Substitutions in a nanobody against a bacterial UPF0033 protein

The target is a bacterial UPF0033 domain-containing protein: MDIRAHVCPMTWVRVKLALERVDSGALLEVLLRGDEPLRNIPRSAAGEGHELVSSGPGHADGEHRLVLRKKR

The starting nanobody, numbered sequentially along its chain: EVQLVESGGGLVQAGGSLRLSCAASGFTFSSYFMGWYRQAPGKQRVVVASISSEGITGYSNSVKGRFTISRDNAKNTVYLQMNSLKPEDTAVYYCAKPRPGVIIFGTPESLYWGQGTQVTVSS

In silico complex, binder last:
Amino acid sequence: MDIRAHVCPMTWVRVKLALERVDSGALLEVLLRGDEPLRNIPRSAAGEGHELVSSGPGHADGEHRLVLRKKR
Amino acid sequence: EVQLVESGGGLVQAGGSLRLSCAASGFTFSSYFMGWYRQAPGKQRVVVASISSEGITGYSNSVKGRFTISRDNAKNTVYLQMNSLKPEDTAVYYCAKPRPGVIIFGTPESLYWGQGTQVTVSS
Repeated sequence: MDIRAHVCPMTWVRVKLALERVDSGALLEVLLRGDEPLRNIPRSAAGEGHELVSSGPGHADGEHRLVLRKKR
Repeated sequence: EVQLVESGGGLVQAGGSLRLSCAASGFTFSSYFMGWYRQAPGKQRVVVASISSEGITGYSNSVKGRFTISRDNAKNTVYLQMNSLKPEDTAVYYCAKPRPGVIIFGTPESLYWGQGTQVTVSS
């Protein structure tokens, strides 16, 4: 699913649901576009205790990549 | 065309080891988050291990300490070293790559799959 077109609250909801489906310490990679989700997703993940372990450019122009580790 | 070809599966006694390989082609392998998943008969395909493009790894609770994911970007290959195997590890093992346009990786719906390799662990 391409969340680059979604508003910020729905983006976090989808990331949160995906994190619920993996074990503690597992990784989730998220691809984003735009400044709002890029600020919001790391902040929201940190607020729930998850860790941002990597970030950088994605695979296409304007795309950004985050790797999260689910909290213990 | 994206191709993922798993190999290295087989029959092994409990306590034994196997090394799975996934030969990848048709994309810029070094840029992609990769994973190993498994599916036991009648069950959902579930994540076993994942590795970021930078080599950061994550594991399911059931395999932590026994399995090791690694990658060789020069050979376009991802590996799963499986030690201390248990009958519960019996499954078809799949190599996985994010699908184009997918924005959340780590769920079965968001991944491109190989054909799988059977691992059978006898007691």

All structures and changes in binding described here are computed predictions, not experimental observations.

Q: What does V102->G do to the starting design?

A: Predicted binding is stronger. This CDR3 position only grazes target L31 as either valine or glycine, so the contacts don't explain the gain, though glycine's flexible backbone may help the loop settle. The variant becomes the template, the best design so far, on which trials build.

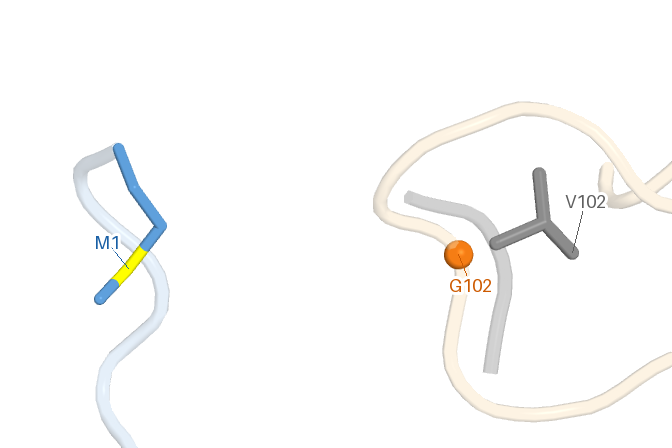
V102->G near target M1, with the old side chain in gray, the new in orange and target residues in blue. The close-ups each come from a single predicted structure, whose polar contacts are dashed; a bond that most other predictions lack is treated as absent in the text.

Q: How does S31->T + S50->M + G101->I fare?

A: It is predicted to bind far worse, and the template stays. Binder S31 and S50 only brush target H59 and L27, respectively, and binder G101 has no steady partner. The variant cannot be placed reliably on the target, so crowding by the larger side chains is only a guess.

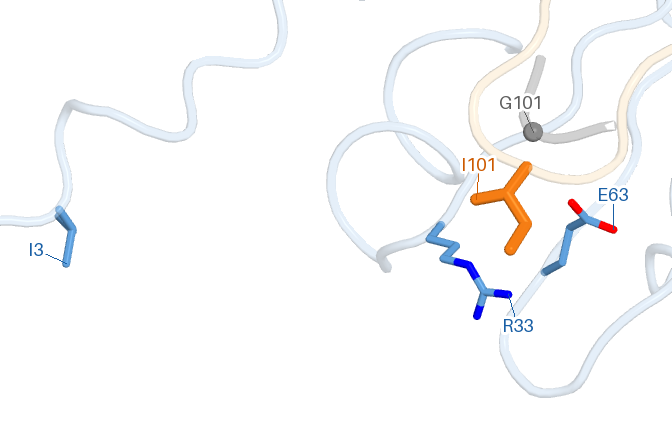
G101->I with target I3, R33 and E63.

Q: What about I56->L + F105->Y?

A: The predicted effect is negative, and neither is kept. In CDR2, leucine holds on to target V53 but loses isoleucine's contact with target L27. In CDR3, tyrosine keeps the backbone hydrogen bond and packing with target E29 but no longer rests against target L31. Either loss of hydrophobic contact could be responsible.

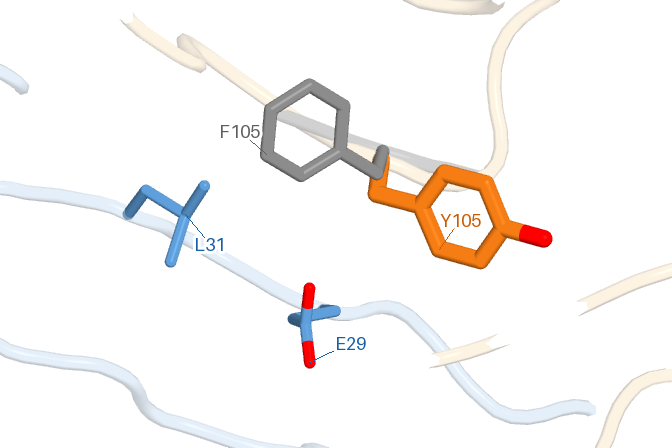
F105->Y beside target E29 and L31.

Q: What happens with F33->H + E109->Y?

A: Predicted binding is much weaker, so both are dropped. In the template, CDR1's F33 lies against target L27 and E29, while CDR3's E109 forms a salt bridge with target R21. The variant has no dependable pose, perhaps because of the more polar ring, the lost charge or both.

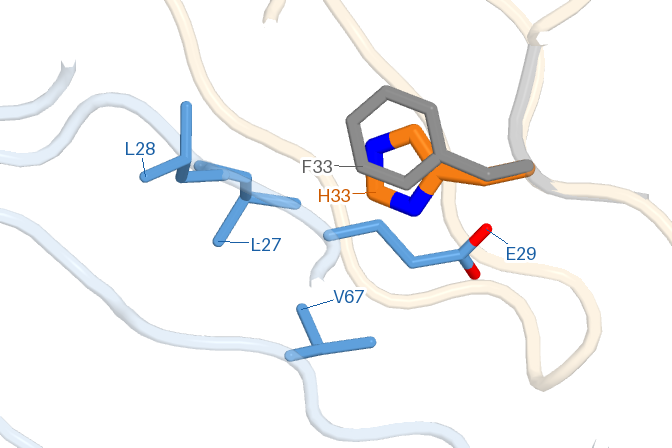
F33->H, overlaid on the template's pose, with target L27, L28, E29 and V67.

Q: How does Y32->L + I104->Y + E109->Q compare with the template?

A: It is far inferior by the score and is discarded. Binder Y32 had leaned on target H59, and binder I104 had nestled among target R14, V15 and L28. Tyrosine may be too large for that niche, and glutamine cannot form the salt bridge to target R21, but no trustworthy complex emerges to check either idea.

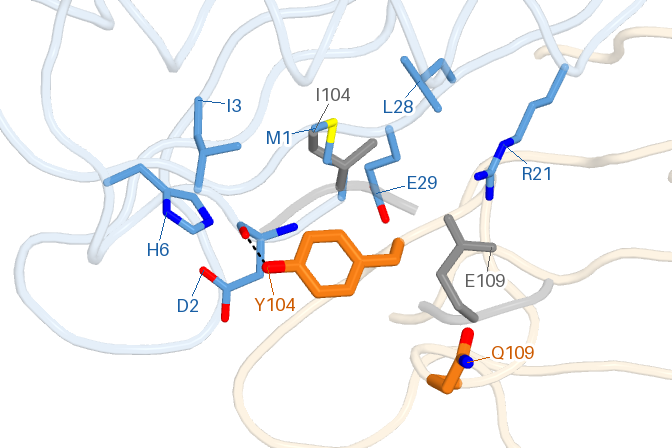
I104->Y and E109->Q with target residues including R21, L28 and E29.

Q: What is the effect of Y32->R + S53->G + G58->A?

A: The variant is expected to be a stronger binder and becomes the template. Arginine trades tyrosine's packing against target H59 for a salt bridge with target E29. In CDR2, alanine sets a methyl group against target L27, which glycine only skimmed, while position 53 gives up a faint touch on target R65.

Elsewhere, binder S31 and F33 gain backbone hydrogen bonds to target R65 and E29, respectively, and binder S52 meets target V67. Binder N61 loses its backbone hydrogen bond to target D23. The charge pairing and added packing are plausible causes, but no substitution can be credited alone.

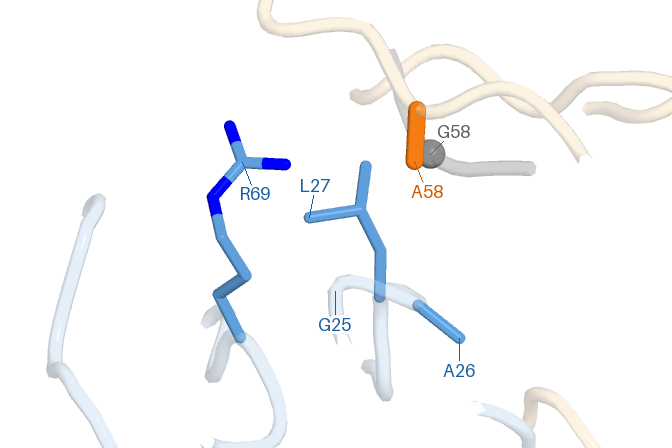
G58->A with target G25, A26, L27 and R69.

Q: Where does E54->G + I104->V lead?

A: It leads to much weaker predicted binding, with no reliable placement, and the template stands. Glycine removes the carboxylate that hydrogen-bonds to target S54 and pairs with target R65. Valine shortens the side chain lodged against target R14, V15 and L28. Either change could loosen an anchor.

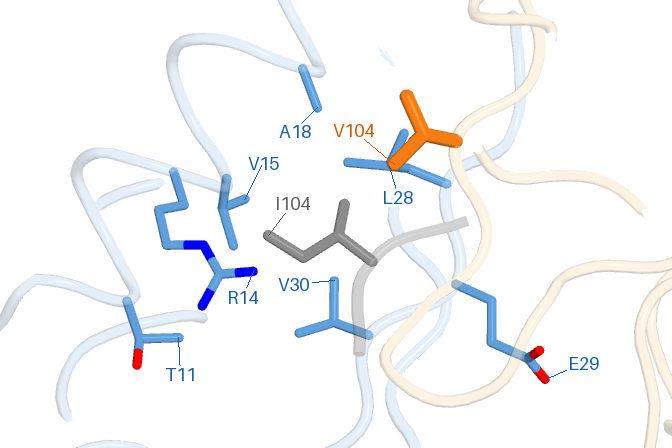
I104->V, overlaid on the template's pose, with target residues including R14, V15 and L28.

Q: What comes of A58->L + F105->L + E109->M?

A: The predicted effect is strongly negative, and none carries forward. The trial enlarges the side chain facing target L27, removes the ring lying across target E29 and L31, and takes away the charge opposite target R21. Without a credible modelled complex, their shares of the damage are unclear.

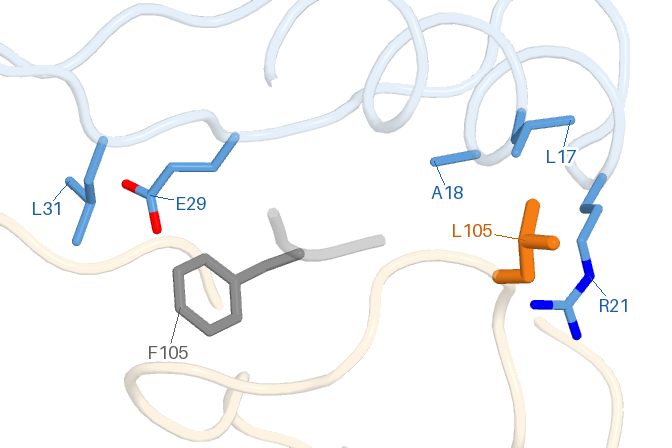
F105->L, overlaid on the template's pose, with target residues including E29 and L31.

Q: What does S50->V do on its own?

A: The variant is predicted to bind far worse, so serine stays. This CDR2 residue hardly reaches target L27, yet with valine the nanobody finds no convincing pose. That faint contact doesn't explain the drop; the site may simply have little room for anything larger.

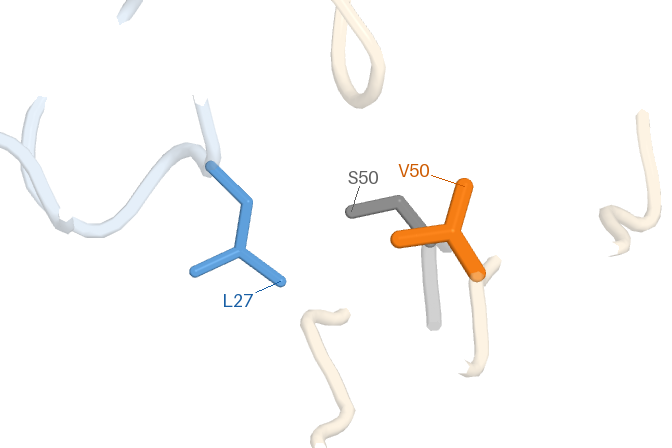
S50->V near target L27.

Q: How does I56->L + P98->L turn out?

A: By the score it is far inferior, and it is set aside. Binder position 56 still packs against target V53, and position 98 in CDR3 still grazes target E29. However, binder R32 and F33 lose their salt bridge and backbone hydrogen bond to that glutamate, and binder S52 leaves target V67. Replacing the rigid proline might disturb neighbouring loops, although I56->L may contribute too.

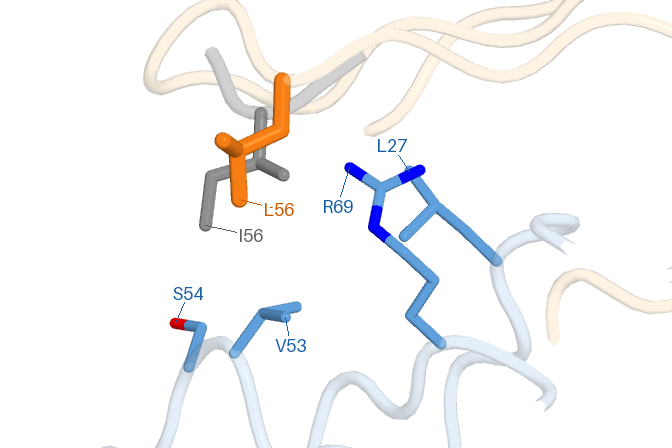
I56->L with target L27, V53, S54 and R69.

Q: What about F33->L + I103->V?

A: This pair is predicted to bind better and joins the template. Leucine preserves the packing against target L27 and E29 and the backbone hydrogen bond to the latter, so a ring seems unnecessary here. In CDR3, valine keeps the backbone hydrogen bond with target L31 and adds packing against target M10 and L31.

Binder I104 also reaches target M10, while binder T107 lets go of target A18 and R21. A snugger hydrophobic fit around target M10 may outweigh that loss, though neither substitution is tested alone.

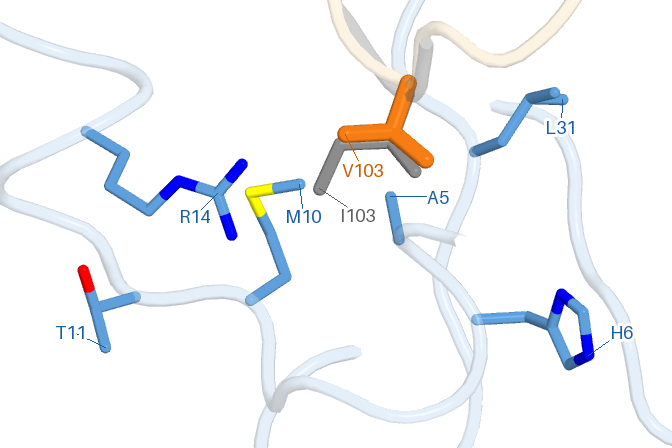
I103->V with target residues including M10, R14 and L31.

Q: What happens with S50->D + G101->L?

A: Predicted binding is far weaker, and the template is unchanged. Aspartate, like serine, only brushes target L27. Where glycine had no steady contact, leucine packs against target V15, A18 and V30 and makes backbone hydrogen bonds with target E29 and L31.

But the nanobody shifts. Although binder P100 gains contact with target E29, binder T28 and R32 leave target H59, and binder S31 loses its hydrogen bond to target R65. Binder R32 now presses against that like-charged arginine. The CDR3 gains appear to come at CDR1's expense.

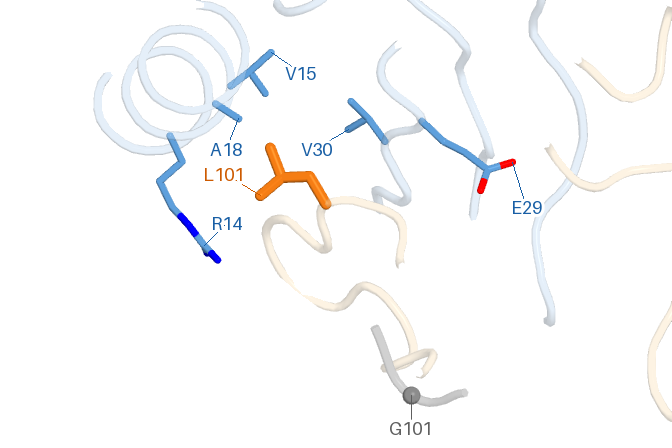
G101->L, with the template overlaid on the new pose, among target R14, V15, A18, E29 and V30.

Q: How does R32->N + A58->G + E109->D fare?

A: It is expected to be a much weaker binder and is not adopted. Asparagine cannot form the salt bridge to target E29, glycine lacks the methyl against target L27, and aspartate shortens the reach toward target R21. These are only possible causes, since the variant's position on the target is uncertain.

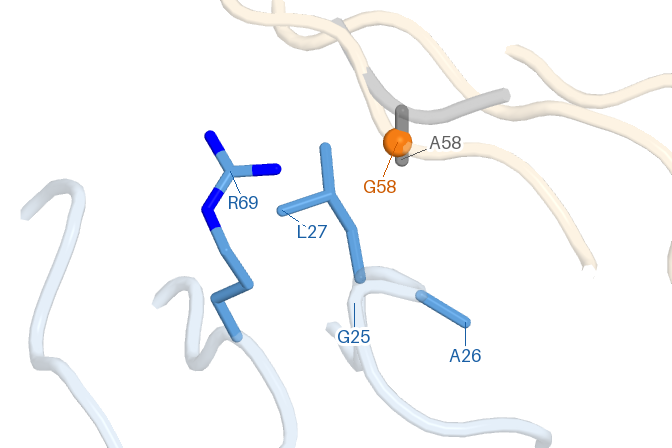
A58->G with target G25, A26, L27 and R69.

Q: And R32->N + A58->G + P108->A?

A: The predicted effect is again strongly negative, with no dependable pose, so the template remains. Binder P108 in CDR3 has no steady target contact, and binder E109 is intact this time. Suspicion falls on the shared substitutions, facing target E29 and L27, though the proline could matter for loop shape.

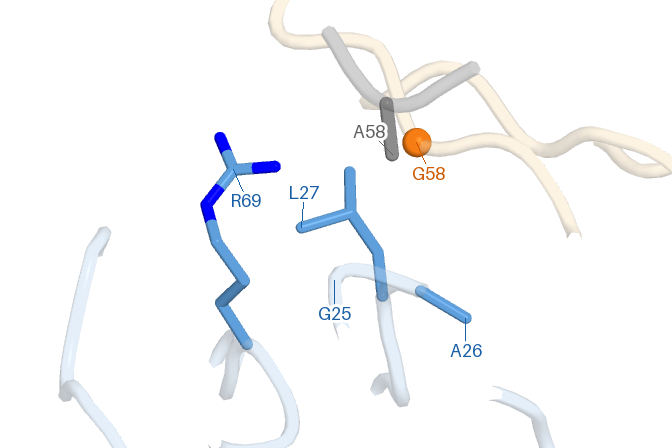
A58->G in this variant, near target G25, A26, L27 and R69.

Q: What is the result of S52->M + A58->Q + F105->N?

A: It is predicted to bind much worse and is discarded. Methionine adds bulk where serine met target V67, while polar amides replace the nonpolar side chains against target L27 and L31. These changes could spoil the hydrophobic packing, but the new contacts cannot be modelled with confidence.

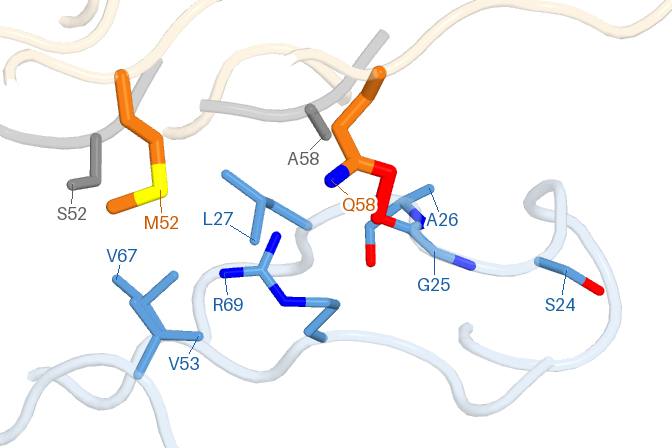
A58->Q and S52->M with target residues including L27, V53 and V67.

Q: What does A58->W + G101->W do?

A: Predicted binding is much weaker, and neither is kept. Binder W58 retains alanine's contact with target L27, spreads over target D23, G25 and A26, and hydrogen-bonds to the backbone of target S24. Binder position 101, previously without a partner, just skims target R4. Meanwhile, binder R32 and V103 lose their packing against target H59 and L31, respectively, suggesting that the added bulk disturbs the fit elsewhere.

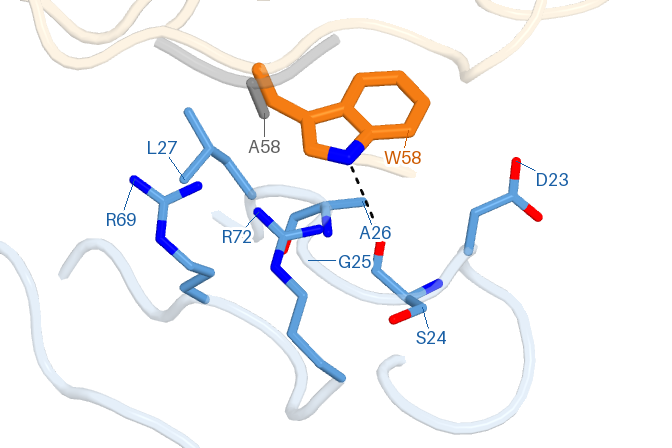
A58->W with target residues including D23, S24, G25, A26 and L27.

The best design carries Y32->R + F33->L + S53->G + G58->A + V102->G + I103->V and is predicted to bind far better than the start, with a confidently modelled interface.

Its sequence: EVQLVESGGGLVQAGGSLRLSCAASGFTFSSRLMGWYRQAPGKQRVVVASISGEGITAYSNSVKGRFTISRDNAKNTVYLQMNSLKPEDTAVYYCAKPRPGGVIFGTPESLYWGQGTQVTVSS

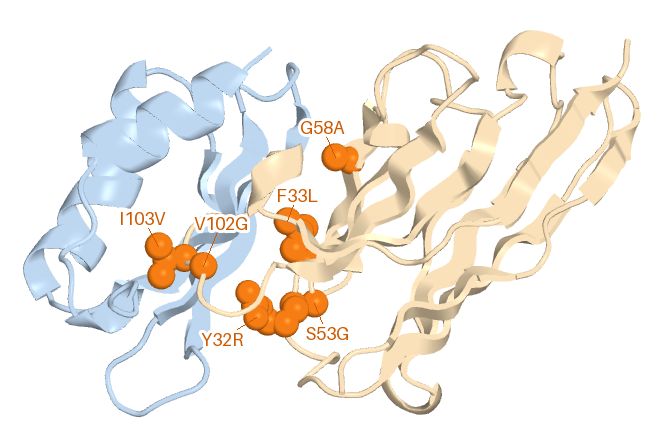
The final complex, with the target pale blue, the binder pale orange and side chains that differ from the start as orange spheres.

For this target, the predictions favor a CDR3 that pairs its backbone with the target's strand, binder V103 with target L31 and binder F105 with target E29. Hydrophobic side chains surround that pairing: valine at 103 against target M10 and L31, isoleucine at 104 among target M10, R14, V15 and L28, and phenylalanine at 105 across target E29 and L31. Glycine is preferred to valine at binder position 102.

They also favor compact packing on the target's sheet, with binder L33 and A58 on target L27, binder I56 on target V53 and binder S52 on target V67. Binder R32, E54 and E109 supply opposite charges for target E29, R65 and R21, respectively, while binder S31 and T57 add backbone hydrogen bonds to target R65 and R69.

The predictions argue against removing those charges, replacing binder I104 or F105, and putting larger side chains at binder positions 50, 58 or 101. Of these warnings, only the one at position 50 is backed by a substitution tested alone. Extra contacts at one residue are not expected to help if the rest of the interface has to give way.